# Side-chain swaps in a minibinder against an Arsenicicoccus GGDEF protein

The binder covers the edge of a β-sheet and an adjoining, largely hydrophobic patch between sheet and helix on a GGDEF domain-containing protein from Arsenicicoccus. Every structure and outcome here is computed, and none rests on a binding measurement.

Target sequence: MCEPLHALAYNDTLIGLANRPQLLERLGELLDDPVERSEVALIFVDLDRFKQVNDSSGHHAGNALLREVAARITGVTGPGRLLARLGGDEFAVVASAGIEEATELAGHVHDALARPYGLLDRVHQVGASIGVAVAEPGEPRLAPEELL

Starting minibinder, 81 residues: SPRTFKVSIYKPSTDTVEEMARKIRAIIARINRESPREEHIEPLGIEVGPQGADGVININLIIRTASFARVIELFMDVVRA

The two are predicted to dock like this:
């Protein structure tokens, strides 16, 4: 059947990204490394209008959007940072970075994803909601007054 | 073992600072009700900045949890709130 081969080639682009278990494993590896003492950042990306692209222009356009999103994120974050797809329109990046560097990187990702998308025969504005979580290395100690 | 996370979220919202902070606390409470106790999120600080002229709010959280999965769940639920 030609459809199975075509479907495999089509899905391999998006299947090639890490999944949630692989993301969690990578986070654990970086945070639990007794030699590395750098902060670990997780940058979350949620596409604002993904369902609208699917509804108005079909699944081919939605899949093209996801590929373009992955390419833009990778272009900003570089090859050394794990990119994962957590759901249909949700992505995350793992980076060895403190809060200042991670926030700057998230800003670049936000700007890249805000640019219009030329998908098949239409231009779409999608946008993204982006968050940053940074975990401190080693054994975190609460400094209550300073944290509040 | 539990780790401390500094979480920053930038999102469009029409909520007041108080409404968003209430939603964040409710989200944490729900996640904790649905999770094993050893994975619970301990909120150490919740700061919600005022909405800017662009309609975007800045949310800064300090949390402690043993579970990276709960951090991801918290982020996704806050973004979607």
């Amino acid at each position: 059947m030609c459809e199975p081969l075509h479907a495999l080639a089509y899905n391999d682009t998006l299947i090639g990204l890490a999944n949630r278990p692989q993301l969690l494993e990578r986070l654990g590896e970086l945070l639990d490394d007794p030699v590395e003492r750098s902060e670990v950042a997780l940058i979350f990306v949620d596409l604002d209008r993904f369902k609208q692209v699917n509804d108005s222009s079909g699944h081919h356009a939605g899949n093209a959007l996801l590929r373009e999103v992955a390419a833009r994120i990778t272009g900003v974050t570089g090859p050394g940072r794990l990119l994962a797809r957590l759901g249909g329109d949700e992505f995350a990046v793992v980076a060895s970075a403190g809060i200042e560097e991670a926030t700057e990187l998230a800003g670049h990702v936000h700007d890249a994803l805000a640019r219009p998308y030329g998908l098949l025969d239409r231009v779409h504005q999608v946008g993204a909601s982006i968050g940053v979580a940074v975990a401190e290395p080693g054994e975190p100690r609460l400094a209550p007054e300073e944290l509040l | 073992s539990p780790r401390t996370f500094k979480v920053s979220i930038y999102k469009p919202s029409t909520d007041t600072v108080e409404e968003m902070a209430r939603k964040i606390r409710a989200i944490i409470a729900r996640i904790n009700r649905e999770s094993p106790r050893e994975e619970h999120i301990e909120p150490l600080g919740i700061e919600v900045g005022p909405q800017g002229a662009d309609g975007v709010i800045n949310i800064n959280l300090i949390i402690r949890t043993a579970s990276f999965a709960r951090v991801i769940e918290l982020f996704m639920d806050v973004v979607r709130a």

In the starting model, binder strand 1 extends the target's sheet: K6, S8 and Y10 form backbone hydrogen bonds with target V134, V132 and I130. Binder helix 2 lays F68, I72, F75 and M76 across the patch, and its R80 forms salt bridges with target D46 and E90.

All swaps are in the binder. Each variant is built on and compared with the current lead, initially the starting design.

## I62->L, R64->V and V71->Y

Together, I62->L, R64->V and V71->Y leave computed binding about the same. On strand 3, L62 loses isoleucine's contact with target L147, while V64 meets target R141 where arginine had no steady partner. On helix 2, Y71 grazes target A135 instead of A133. The gain and loss may cancel, and the swaps are not kept.

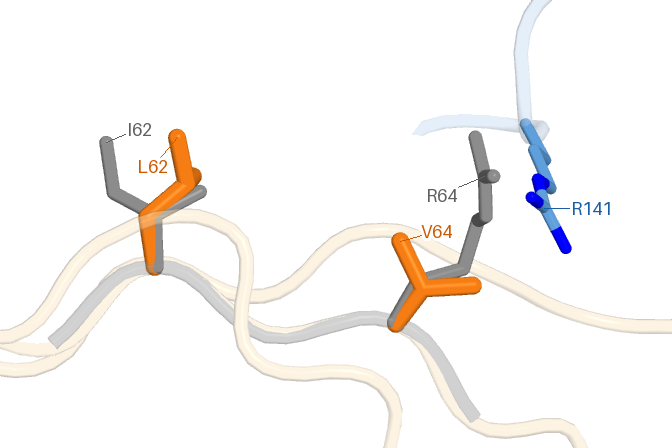
R64->V and I62->L near target R141, with the old binder laid onto the new pose; old side chains are gray, new ones orange and target residues blue. In every panel, a dashed line is a polar contact in that particular model; the text counts only contacts that most of the models share.

## S8->F and M76->K

The pair S8->F and M76->K is expected neither to help nor to hurt. F8 keeps the backbone bond to target V132 and adds packing against I99. K76 gives up methionine's contact with target L86 for a salt bridge to E90, while binder I72 loses touch with target L24. The new contacts come with losses, and the current lead stands.

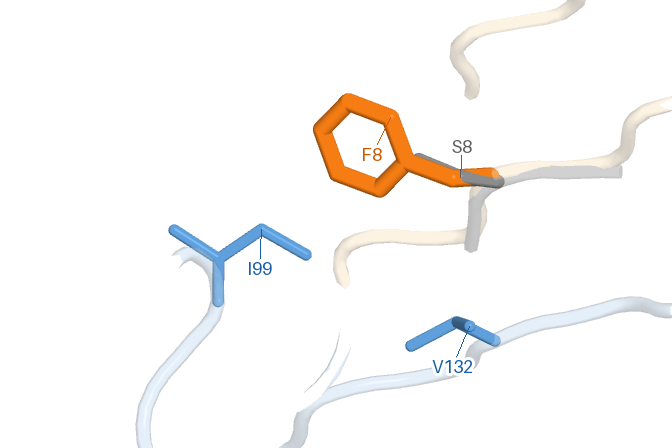
S8->F beside target I99 and V132.

## F5->Y, F75->D and R80->E

With F5->Y, F75->D and R80->E, computed binding holds level, and the swaps are set aside. Y5 on strand 1 still rests on target A135, and D75 still lies against target F44 and G131. E80 replaces salt bridges with a negative charge near the acidic target residues D46 and E90.

Both new carboxylates look costly, so the contacts do not readily explain the result. Added packing of binder I9, Y10 and V79 against target G131, T103 and S129 may compensate.

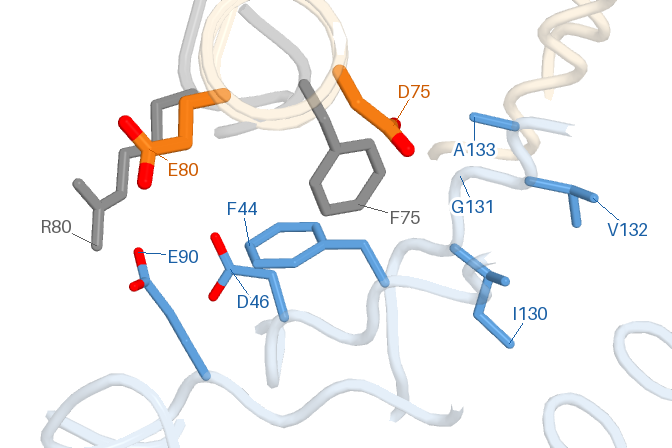
F75->D and R80->E among target F44, D46, E90 and I130 to A133.

## K6->W, V71->Y and I72->D

The combination of K6->W, V71->Y and I72->D is strongly disfavored by the calculation and is dropped. The binder can no longer be placed reliably, so its new contacts are unknown. In the current lead, K6 pairs with the backbone of target V134, V71 brushes A133, and I72 nestles against target R20, L24 and F44.

A plausible cause is the cost of burying aspartate at that mostly hydrophobic spot, especially as Y71 is tolerated in an earlier variant. However, W6 could also disturb the strand pairing, and neither swap is tested alone.

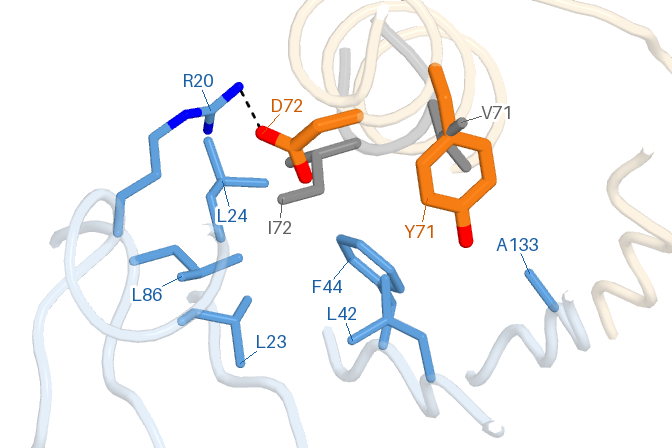
I72->D and V71->Y with target residues including R20, L24, F44 and A133.

## I9->S and L44->V

Making I9->S and L44->V has no clear effect on computed binding, and neither is kept. I9 on strand 1 only skims target I130 and G131, and serine makes no lasting contact. Binder position 44, on strand 2, has no steady target partner with either side chain, so there is probably little interface to lose.

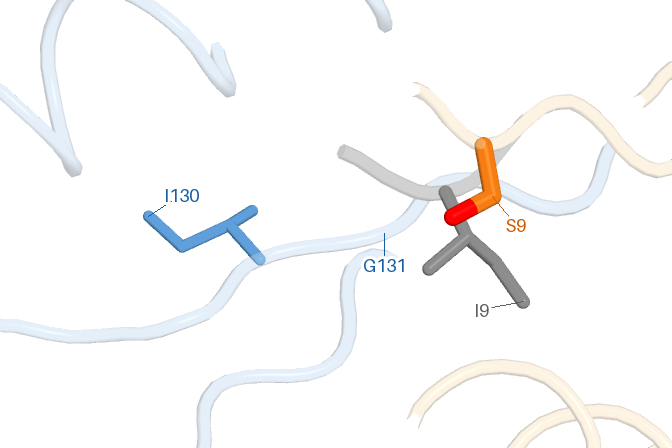
I9->S next to target I130 and G131.

## I72->L

On its own, I72->L is neutral in the calculation. Leucine retains isoleucine's contacts with target R20, L24 and F44 and also reaches L23. The site appears to accept either branching pattern in a hydrophobic side chain of this size. The starting design remains the current lead.

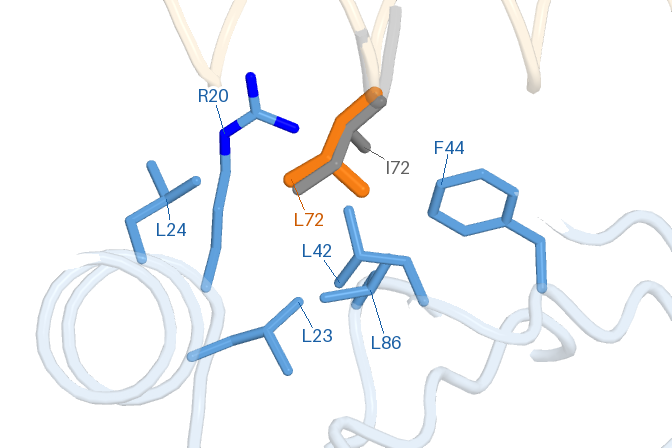
I72->L amid target R20, L23, L24, L42, F44 and L86.

## F5->W and S8->K

With F5->W and S8->K, computed binding goes up, and this variant becomes the current lead. Where F5 packs only against target A135, the larger indole of W5 spreads over L31, L42, A133, V134 and A135. K8 preserves the backbone bond to target V132 and lays its long side chain against I99.

Tryptophan probably fills the hydrophobic space between the target's helix and sheet more fully than phenylalanine or tyrosine. The swaps arrive together, though, so the gain belongs to the pair.

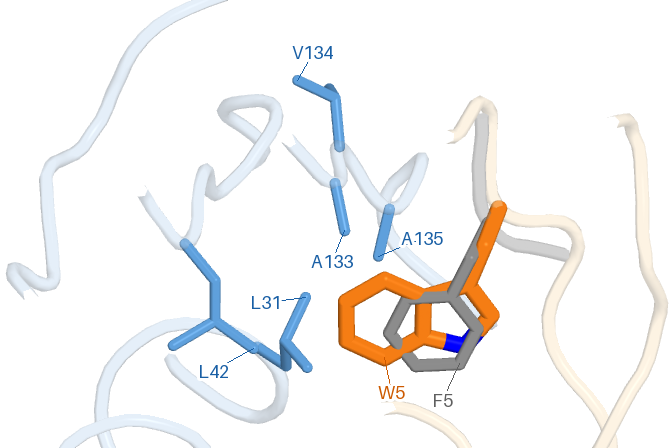
F5->W with target L31, L42 and A133 to A135.

## F75->M

The single swap F75->M is strongly favored by the calculation and joins the current lead. Phenylalanine lies against target F44, I130 and G131, whereas methionine runs along G131, V132 and A133 and reaches L42. Its neighbors adjust: binder I72 shifts from target F44 to L42, binder V79 picks up F44, and W5 lets go of L42.

A flexible, unbranched chain may follow this stretch of sheet better than a rigid ring. Shape seems a likelier explanation than hydrophobicity alone, since the earlier variant carrying D75 shows no net penalty.

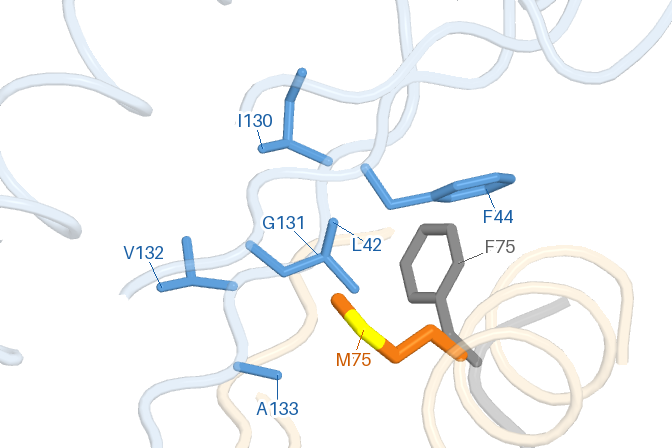
F75->M against target L42, F44 and I130 to A133.

## V17->P, F68->A and I72->L

As a set, V17->P, F68->A and I72->L are expected to help, and all three are carried forward. Position 17, in helix 1, has no steady target contact before or after. A68 keeps target L27 but gives up the ring's contacts with G28 and L31. Position 72 retains target L42 and exchanges L24 for L86, while binder A69 takes over L24. Binder R3 loses its packing with target L31 and its salt bridge to D32.

Removing a bulky ring may let helix 2 settle differently, or proline may act through the binder's own fold. I72->L alone is neutral in the starting design, and no single swap can be credited here.

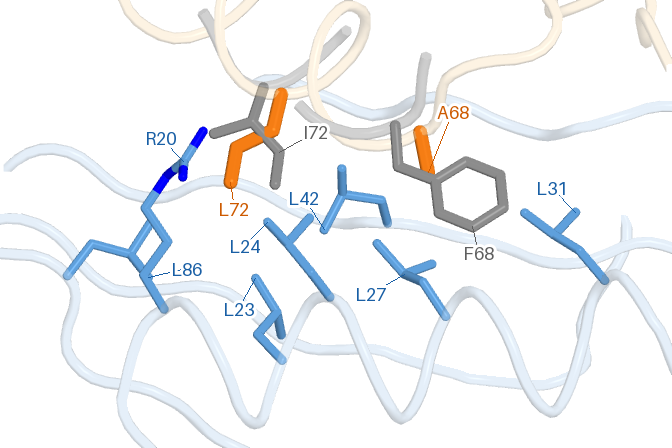
I72->L and F68->A facing target residues including L24, L27, L31, L42 and L86.

## R80->K

After R80->K, computed binding is essentially unchanged. Lysine forms the same salt bridge with target E90 as arginine, suggesting that either positive group serves at this end of helix 2. The current lead keeps R80.

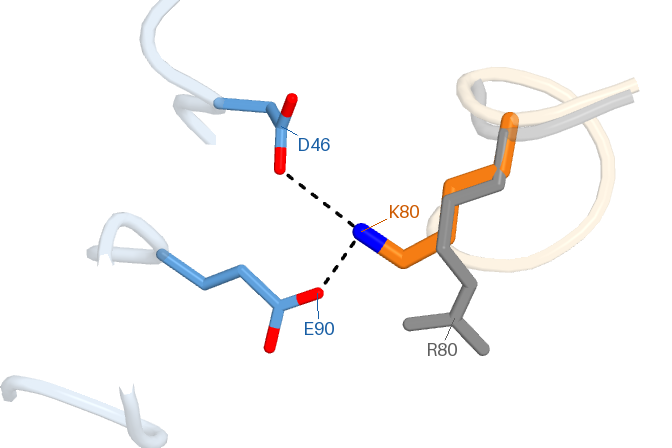
R80->K near target D46 and E90.

## K6->R, R70->P and M76->I

The variant with K6->R, R70->P and M76->I ties with the current lead in the calculation and is not adopted. R6 keeps lysine's backbone bond to target V134 and salt bridge to E136, and adds contact with I99. I76 meets target F44 just as methionine does. P70 removes a positive charge near target R20, but proline can strain a helix, which might offset that relief.

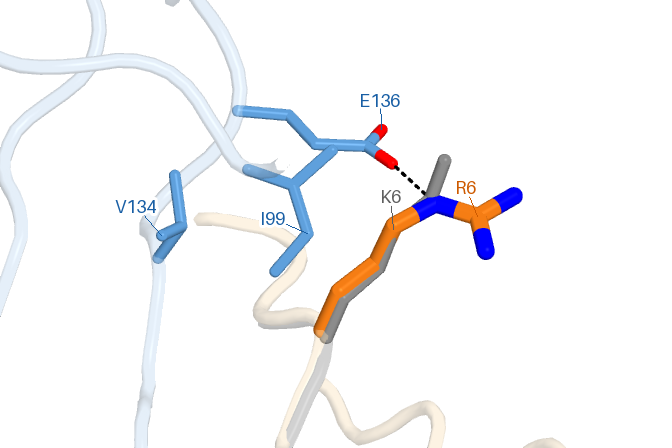
K6->R beside target I99, V134 and E136.

## Y10->F and A68->V

Combining Y10->F with A68->V makes little predicted difference, so neither is retained. F10 maintains the backbone bond to target I130 and adds packing with T103. V68 touches target L27 as alanine does. Apparently the tyrosine hydroxyl is dispensable, and position 68 has room for a little more bulk.

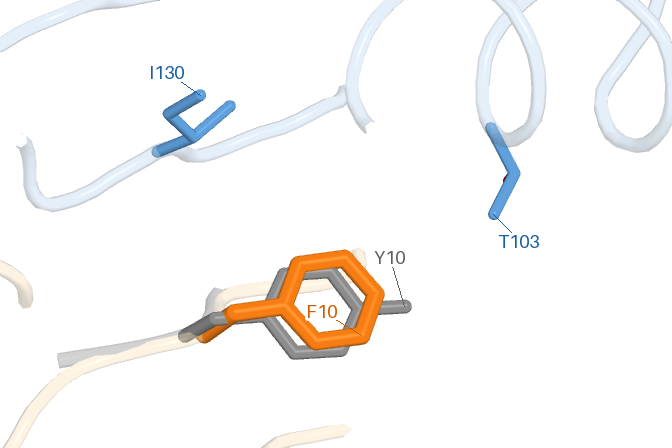
Y10->F with target T103 and I130.

## R3->M

For R3->M, the calculation shows no preference, and R3 stays. Near the start of strand 1, arginine hydrogen-bonds to the backbone of target L31, S38 and E136 and leans on A135. Methionine loses those bonds but packs against both L31 and A135, perhaps a roughly even exchange.

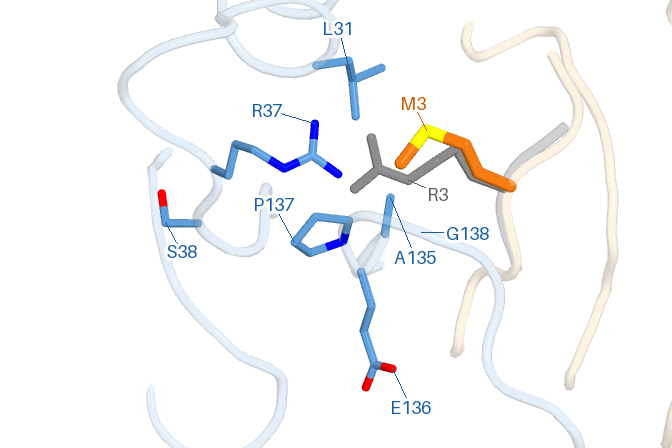
R3->M among target L31, R37, S38 and A135 to G138.

## Y10->W and R80->K

Pairing Y10->W with R80->K leaves computed binding where it is, and the current lead is unchanged. W10 reaches target T103 and V132 while holding the backbone bond to I130, and K80 preserves the salt bridge to target E90. Binder M75 loses contact with target F44, which may counter the larger ring's added packing.

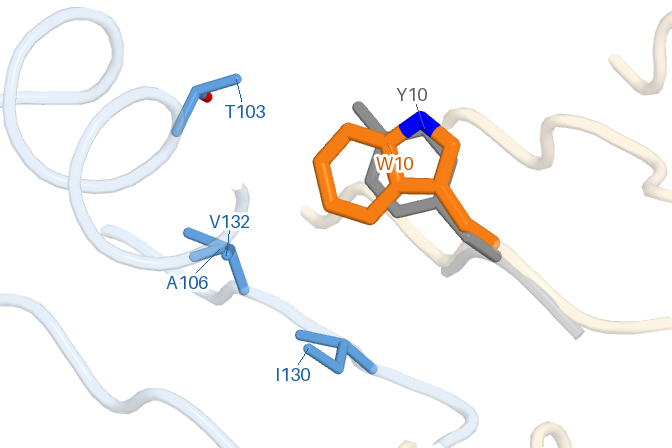
Y10->W alongside target T103, A106, I130 and V132.

## R3->K

The charge-conserving swap R3->K is predicted to be neutral and is not kept. Lysine rests against target L31, without arginine's hydrogen bonds to the target backbone or its contact with A135. As with methionine, this suggests that those bonds add little net benefit, possibly because water competes for them.

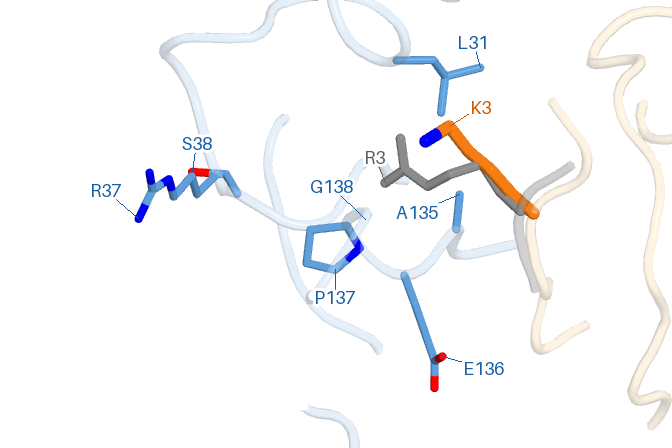
R3->K near target L31, R37, S38 and A135 to G138.

## Y10->V

With Y10->V, computed binding scarcely moves, and tyrosine is retained. Valine makes the same backbone bond to target I130. Taken with the phenylalanine and tryptophan variants, this points to a position that contributes mainly through its main chain.

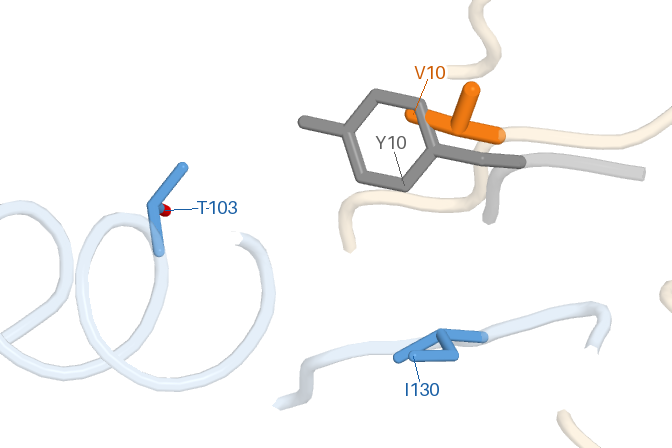
Y10->V next to target T103 and I130.

## T4->P

Introducing T4->P on strand 1 is neither favored nor disfavored by the calculation. Proline keeps threonine's backbone bond to target E136 and adds packing against E136 and P140. Proline has no amide hydrogen, so the bond presumably uses its carbonyl, which would explain the tolerance. The current lead keeps T4.

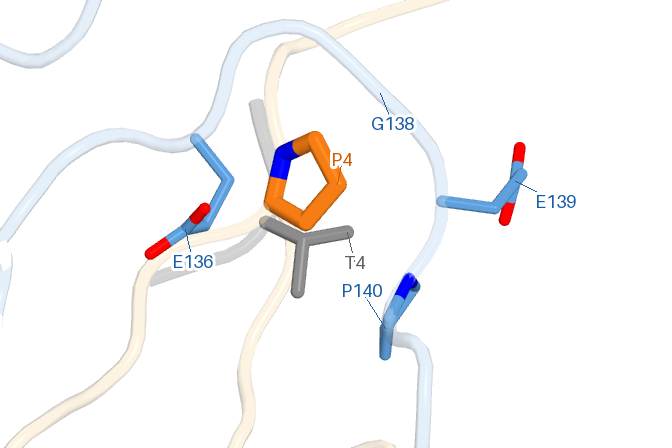
T4->P beside target E136, G138, E139 and P140.

## K8->Y

The swap K8->Y yields about the same computed binding and is not taken up. Like lysine, tyrosine lies against target I99 and pairs with the backbone of V132, while binder Y10 gains contact with target H110. A ring seems able to stand in for lysine's aliphatic stem, so the charge is probably not required.

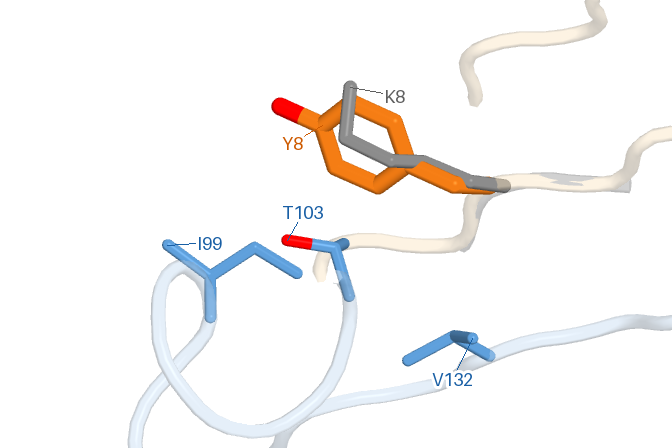
K8->Y with target I99, T103 and V132.

## F5->W, S8->K, V17->P, F68->A, I72->L and F75->M together

The best design overall carries these six swaps. The calculation favors it strongly over the start and models its interface with confidence.

Final sequence: SPRTWKVKIYKPSTDTPEEMARKIRAIIARINRESPREEHIEPLGIEVGPQGADGVININLIIRTASAARVLELMMDVVRA

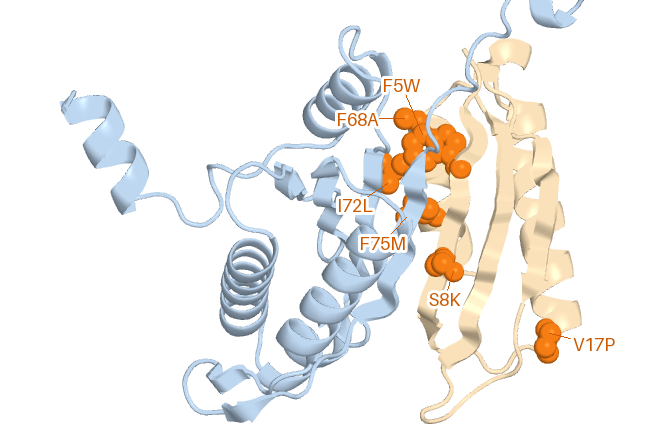
The whole final complex, with the target pale blue, the binder pale orange and side chains that differ from the start as orange spheres.

## What this target wants from a binder

The predictions favor a strand paired with the target's sheet edge, beside a helix that fits the hydrophobic patch. Binder positions 4, 6, 8 and 10 supply backbone bonds to target E136, V134, V132 and I130. They tolerate side-chain changes, and extra packing there generally earns little.

The clearest preference is for flexible methionine over phenylalanine at binder position 75, against target L42 and G131 to A133. The favored combinations also place tryptophan at 5, between target L31 and the sheet, a small residue at 68 against target L27, and a mid-sized aliphatic residue at 72. Binder M76 and V79 cover target F44. Arginine or lysine at binder position 80 pairs with target E90, although that bridge does not appear essential, and position 3 accepts arginine, lysine or methionine.

The predictions argue most against combining W6, Y71 and D72 in the binder, where the likeliest fault is a charge in the hydrophobic site around position 72.